The target is bacterial phosphopantetheine adenylyltransferase.

Target sequence: MGKRVVYPGTFDPPHYGHLDIVKRSARIFDEVVVAVAKKPRKFLLFDAEERVKMFEKMVEDIPNVEVKMFDCLLVDFMKREGINVIVRGVRLFTDFEYELQIALTNYKLAGVETVFMMPSQEYIHISSTIVRDVASYCGDLDNMVHPYVKQKLREKFNCGS

Starting nanobody, numbered sequentially along its chain: QVQLQESGGGLVQAGGSLRLSCAASGRTFSIVEMGWFRQAPGKEREFVAAIILLSGFTYDADSVKGRFAISRDNAKNTVYLQMNSLKPEDTAVYYCAATDGYLNGDDDPGEPYWGQGTQVTVSS

A model of the two together, with the target as the first chain:
């Protein structure tokens, strides 16, 4: 297809639901750029450099994926990168309604298209919020996150080992 | 469906203390994380401190580490920010924020719920 796409997010931390979307996008599109937001208006457990590194570890075996950071409007980042397509994951109807409003706004501002993907049933229940909650109890993360991400979470929460 | 009400801001001398409160009301059963952001004039809103409500784990920005402490009133959905050893650079509007574990989260649509903000002014 000759298309580069962007998968934007905070990824604090990245998890298997994110990886699922990236893997599926990498099969459909020629290149996938994972764009890590530097300063989103959300609670941040990890800084942007840490989140980039974690995602890079998750995707290191996928040759047509790269991970970048941005600290501007997504559409301005996309213009600089020459990317016209956004990929977003959608889990719920309320998610879709919000995502649709954002997609229409981005189309109006810059003429970019948005492709929505639903995570597979194996991963639809995973969110970074749930991952942080489980990790704060030093709970079992093996089915939620990459081993490198698990290590960083256990260090952050002082979980020993 | 969640409302956040901040209180406790005001004017204080450098080296002094203030305690901010944020009470959540509405559909609060799904809130998983609460905390504080601040915004100084001409600057972007920045993270200050957060608490994961069930575990009680807290984390904070380096700029306030050792000086600010977040805590919670269990079962009442109220969080507190104890601010000690205040400096003029802590002057900002402080905003309470809350994350809904069902609808809000990293990379889910939607922002956290926000309060209206409370002004903290630290004079030298």
């Amino acid at each position: 297809m000759g298309k580069r796409v962007v998968y934007p997010g905070t990824f604090d931390p990245p998890h298997y639901g994110h990886l699922d979307i990236v893997k599926r996008s990498a099969r459909i599109f020629d290149e996938v750029v994972v764009a890590v937001a530097k300063k989103p208006r959300k609670f941040l457990l990890f800084d942007a450099e840490e989140r980039v590194k974690m995602f890079e570890k998750m995707v290191e075996d996928i040759p047509n994926v790269e991970v970048k950071m941005f600290d501007c409007l997504l559409v301005d980042f996309m213009k600089r990168e020459g990317i016209n397509v956004i990929v977003r994951g959608v889990r719920l109807f309320t998610d879709f309604e919000y995502e649709l409003q954002i997609a229409l706004t981005n189309y109006k501002l810059a003429g970019v298209e948005t492709v929505f993907m639903m995570p597979s049933q194996e991963y639809i229940h995973i969110s970074s919020t749930i991952v942080r909650d489980v990790a704060s109890y030093c709970g079992d993360l093996d089915n939620m996150v990459h081993p490198y991400v698990k290590q960083k979470l256990r260090e952050k929460f002082n979980c020993g080992s | 469906q969640v409302q956040l009400q901040e209180s406790g801001g005001g004017l204080v001398q450098a080296g002094g203390s203030l305690r901010l409160s944020c009470a959540a009301s509405g559909r609060t059963f799904s809130i998983v994380e609460m905390g504080w952001f601040r915004q100084a004039p001409g600057k972007e809103r920045e993270f200050v401190a957060a608490i994961i409500l069930l575990s009680g784990f807290t984390y904070d920005a380096d700029s306030v580490k050792g000086r600010f402490a977040i805590s919670r009133d269990n079962a009442k959905n109220t969080v507190y920010l104890q601010m000690n050893s205040l400096k003029p650079e802590d002057t900002a509007v402080y905003y309470c924020a809350a994350t809904d574990g069902y609808l809000n989260g990293d990379d889910d649509p939607g922002e956290p719920y926000w309060g209206q903000g409370t002004q903290v002014t630290v004079s030298s």

All structures and outcomes described here were computed from models of the interface, not measured.

The first trial changed Y59L in the binder's CDR2 and was predicted to be strongly deleterious. Y59 had rested against L45, in a loop of the target, and with leucine there the binder could not be placed reliably. Leucine is shorter than tyrosine and lacks its flat ring, so the loss of reach may have mattered. The starting design remained the running best.

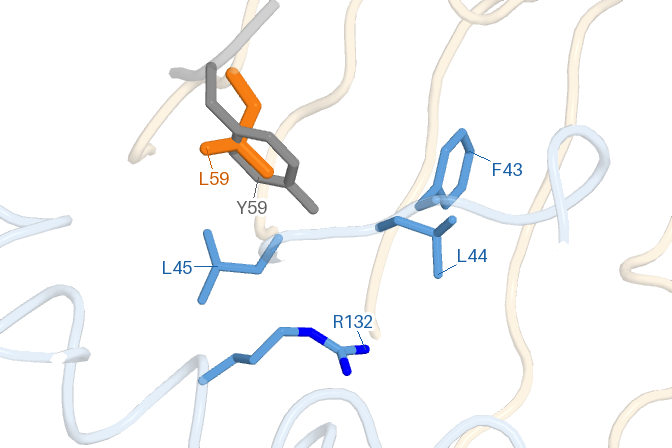
Y59L near target F43, L44, L45 and R132, with the old side chain in gray, the new one in orange and the target's residues in blue. The close-ups each come from a single predicted structure, whose polar contacts are dashed; the description keeps to bonds found in a majority of the models.

I52K, also in CDR2, was predicted to be neutral. The isoleucine had lain against the target's helical residues S136 and F157. The lysine, in a different binding pose, formed a salt bridge with target D95 and touched Y98. An attractive new charge pair thus brought no net gain when it came at the expense of the old arrangement, and I52 was kept.

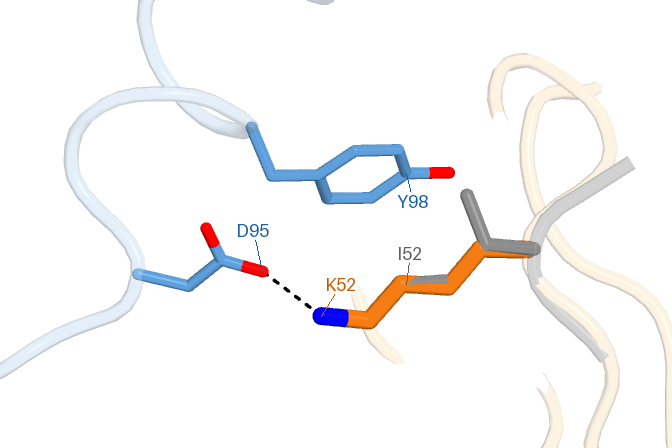
I52K with target D95 and Y98, the old binder laid onto the new pose.

With A50L in CDR2, computed binding went down sharply. A50 was one of several binder residues gathered around target F43, along with E33, F37, F47 and A97. The leucine variant gave no dependable model of the complex. Probably the small alanine left room for the target's ring, which a larger side chain would have crowded.

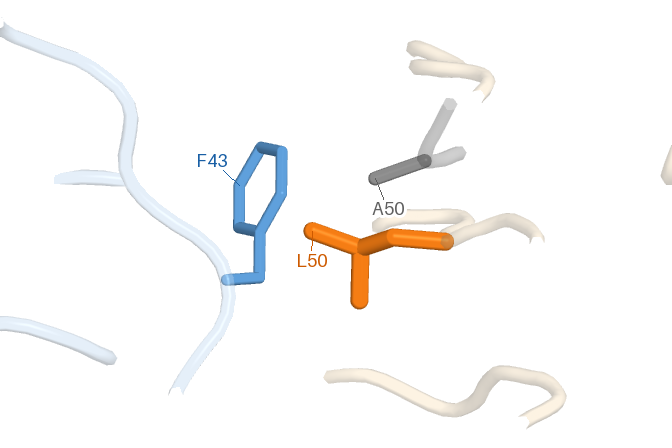
A50L beside target F43.

The next trial combined A97L, D106F and D107Y in CDR3 and was expected to give a much weaker binder. A97 had touched target F43, and D106 had hydrogen-bonded to S128. D107 had bonded to the target's H18, to the backbone of T10 and F11 and, through its own backbone, to R88. No trustworthy pose emerged for the variant. Crowding around F43 and the loss of two carboxylates were both plausible causes, but the trial could not separate them.

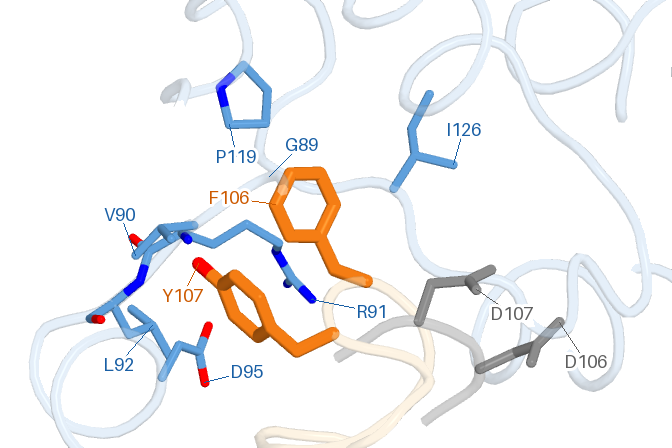
D106F and D107Y, laid onto the earlier design's pose, near target G89, R91, L92, D95, P119 and I126.

N104D in CDR3 was predicted to improve binding. The asparagine had only grazed target T129, whereas the aspartate hydrogen-bonded to it and also made a backbone hydrogen bond to target R91. Aspartate is nearly the same shape as asparagine but a stronger acceptor, which likely suited the threonine hydroxyl. This variant became the running best.

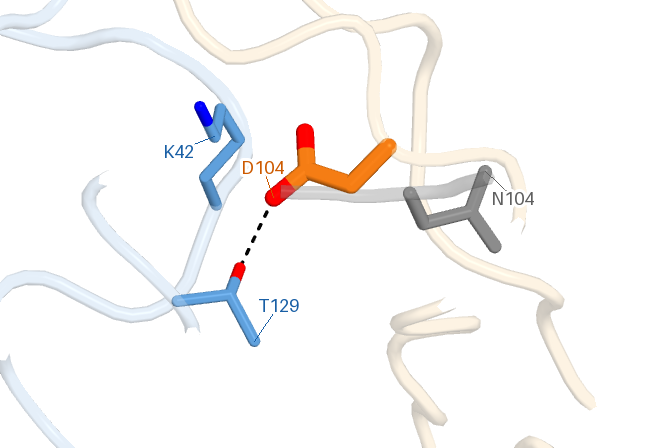
N104D with target K42 and T129.

Computed binding went up with L54D in CDR2. The aspartate preserved the leucine's contact and backbone hydrogen bond with target Y137 and added another hydrogen bond to that residue, although it lay near the like charge of target D133. CDR3 adjusted too. Binder G105 gained a backbone bond to target D95, D106 met G89 but lost its bond to S128, and D107 traded a bond to H18 for one to the T10 backbone. The benefit may therefore have been only partly local. L54D was carried forward.

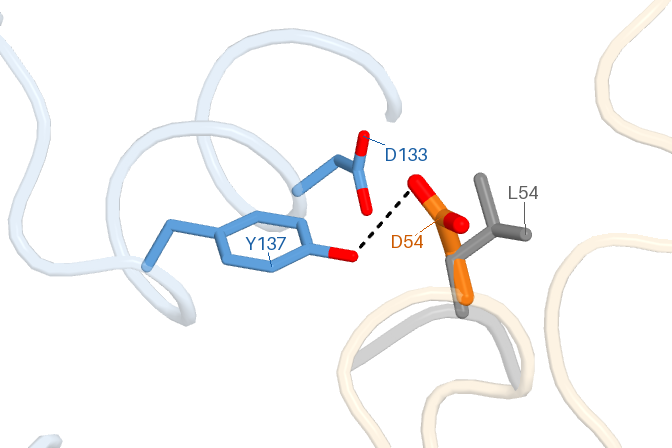
L54D with target D133 and Y137.

G105Y in CDR3 was predicted to weaken binding greatly. The tyrosine lay against target G89 and R91, but the glycine's backbone bond to D95 disappeared. So did the bonds from binder D54 to target Y137 and from binder D107 to the T10 backbone. In this setting, the new surface contacts, including several elsewhere, apparently did not repay the lost hydrogen bonds. The running best was unchanged.

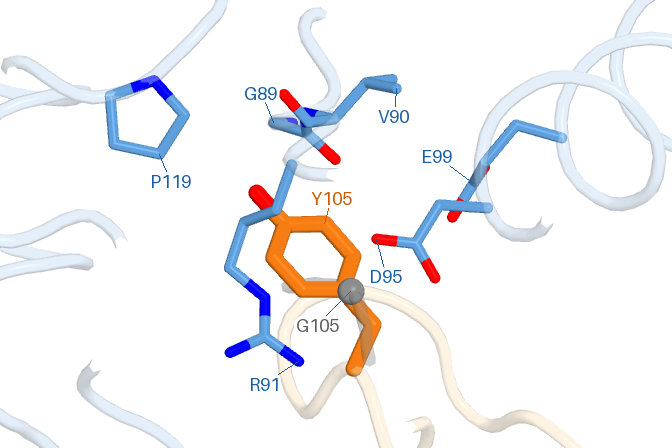
G105Y among target G89, V90, R91, D95, E99 and P119.

Y59I in CDR2, together with D107R and D108H in CDR3, was predicted to impair binding. In the running best, D107 bonded to target T10 and formed a salt bridge with K42, while D108 paired with R91 and bonded to S127 and the S128 backbone. The variant adopted another pose, in which R107 paired with target D95 and E99, H108 found no lasting partner, and I59 touched Y98 instead of L45. Giving up the acidic network may have cost more than the new salt bridges returned, though no single change could be blamed. None was kept.

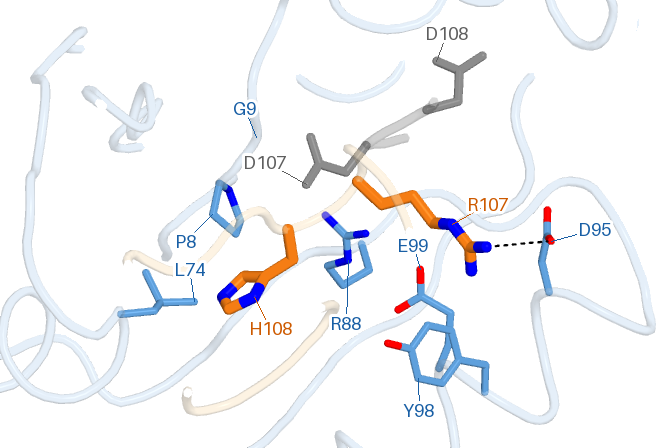
D107R and D108H near target P8, G9, R88, D95, Y98 and E99.

F57I in CDR2 was predicted to be highly deleterious. Binder F57 had lain against target F157, and without it the modelled complex had no well-defined arrangement. Isoleucine is just as nonpolar, which suggested that the contact depended on the shape and reach of the aromatic ring.

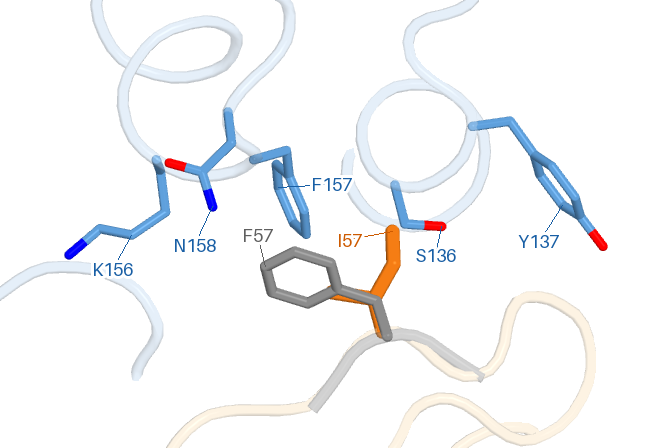
F57I, laid onto the earlier design's pose, near target S136, Y137, K156, F157 and N158.

G105W in CDR3 was expected to make a weaker binder. The tryptophan reached target I21, G89, R91, P119 and I124 and hydrogen-bonded to the backbone of Y123 and I126, while the glycine's bond to D95 was lost. There was evidently space for a large ring, and the contacts did not readily explain the decline. Glycine stayed for the time being.

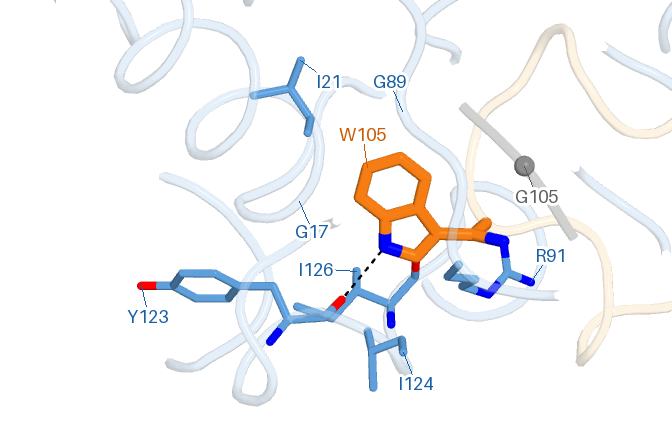
G105W among target G17, I21, G89, R91, Y123, I124 and I126.

When D107Y was tried alone in CDR3, computed binding went down. The aspartate's links to target T10 and K42 gave way to contacts with H15, G17, H18, G89 and P119 and a bond to the I126 backbone. The pose shifted, and the bonds from binder D54 to target Y137 and from binder G105 to target D95 were lost. The carboxylate seemed to help position the loop in a way the ring could not, and D107 was retained.

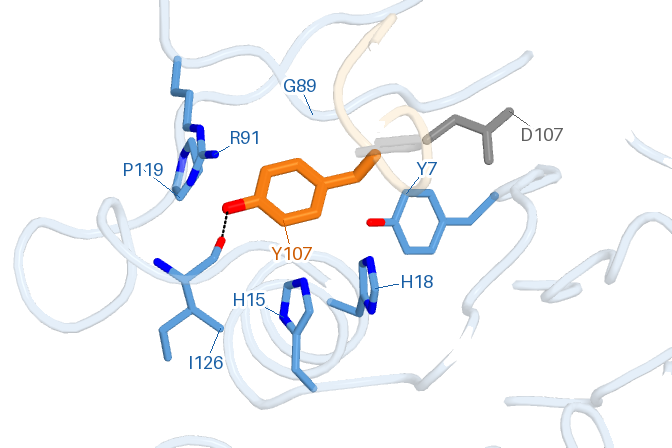
D107Y among target Y7, H15, H18, G89, R91, P119 and I126.

A trial joining V32I in CDR1 with G105Y and E111Q in CDR3 was predicted to strengthen binding. I32 kept the valine's contact with target T129 and also reached D133. Y105 lay against target H15, G89, R91 and P119 and bonded to the G17 backbone. Q111 only brushed target K42, where the glutamate had touched R41. Since G105Y alone had been strongly unfavorable, its effect seemed to depend on its companions, but their separate shares were unknown. All three changes entered the running best.

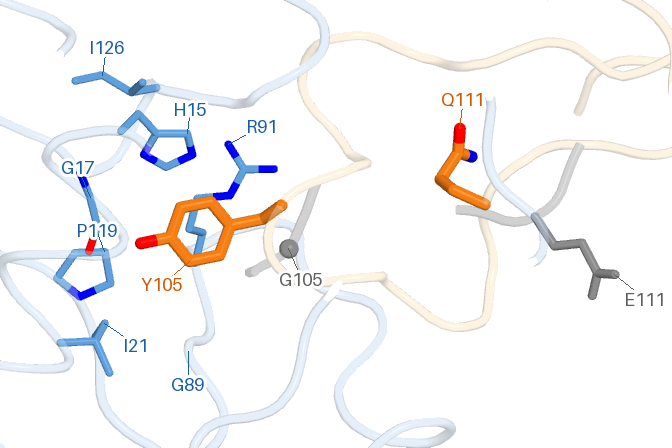
G105Y and E111Q, with target H15, G17, I21, G89, R91, P119 and I126.

D54W in CDR2 was predicted to impair binding severely. The aspartate had sat against target Y137, and the tryptophan variant could not be positioned with any certainty. Both leucine and aspartate had fitted here, so bulk was a likelier problem than the loss of charge. D54 stayed.

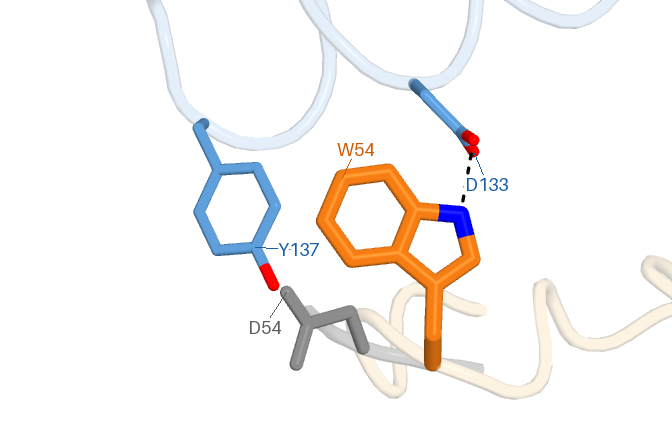
D54W beside target D133 and Y137.

M34V in CDR1 was predicted to be deleterious. Methionine and valine each made only marginal contact with target F43, so the interface offered no clear explanation. This side chain usually points into a nanobody's core, and shortening it may have disturbed the support for nearby loops. The change was dropped.

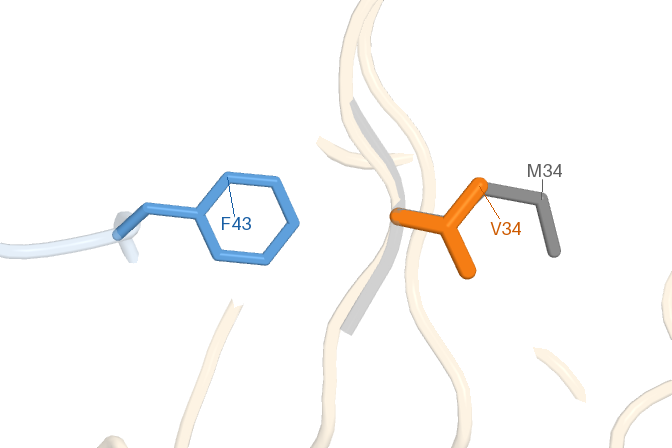
M34V near target F43.

L103Y in CDR3 was predicted to be beneficial. The residue itself hardly engaged the target, skimming R91 as leucine and D95 as tyrosine. Its neighbors moved, however. Binder Y102 gained contact with target L92, and D106 left Y7 and R88 to meet H18 and form a backbone-to-backbone bond with T10. The gain was probably indirect, arising from how the loop settled, and the change was kept.

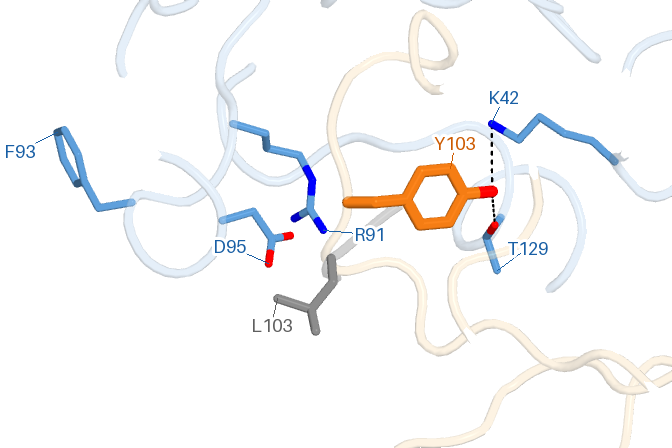
L103Y near target K42, R91, F93, D95 and T129.

That variant was the best overall. It carried V32I, L54D, L103Y, N104D, G105Y and E111Q, had a confidently modelled interface, and was expected to be a much stronger binder than the starting design.

Final sequence: QVQLQESGGGLVQAGGSLRLSCAASGRTFSIIEMGWFRQAPGKEREFVAAIILDSGFTYDADSVKGRFAISRDNAKNTVYLQMNSLKPEDTAVYYCAATDGYYDYDDDPGQPYWGQGTQVTVSS

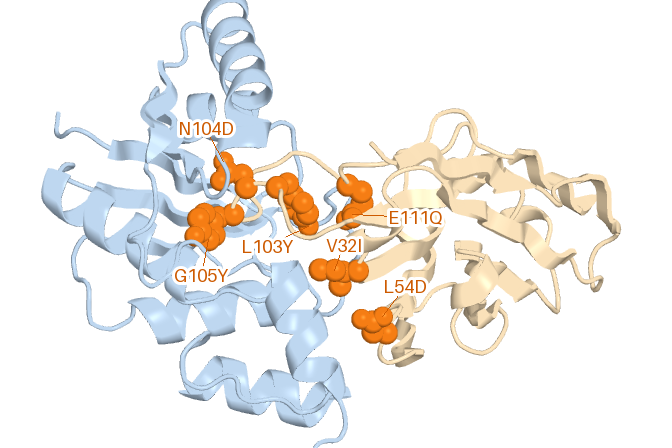
The whole final complex, with the target in pale blue, the binder in pale orange and the side chains that differ from the start as orange spheres.

The predictions favored a binder that enclosed the target's R41 to L45 loop, especially F43, with aromatic F37, F47 and Y59 and small A50 and A97. Against the target's helices, they favored a salt bridge from E33 to R132, aliphatic side chains at 32 and 52, hydrogen bonding from S55 to S136, a compact aspartate at 54 beside Y137, and the ring of F57 against F157.

In CDR3, they favored keeping the aspartates at 106 to 108, which in the final model engaged target T10, H18, R88, G89 and S128, largely through polar bonds. Aspartate at 104 and tyrosine at 103 also helped, although neither was a prominent contact in that model. Tyrosine at 105 was favored only in the company of I32 and Q111.

The predictions argued against added bulk at binder positions 50 and 54, aliphatic replacements for the rings at 57 and 59, valine at 34, and removal of the carboxylate at 107. Extra contacts from a large ring in CDR3 did not by themselves signal stronger predicted binding.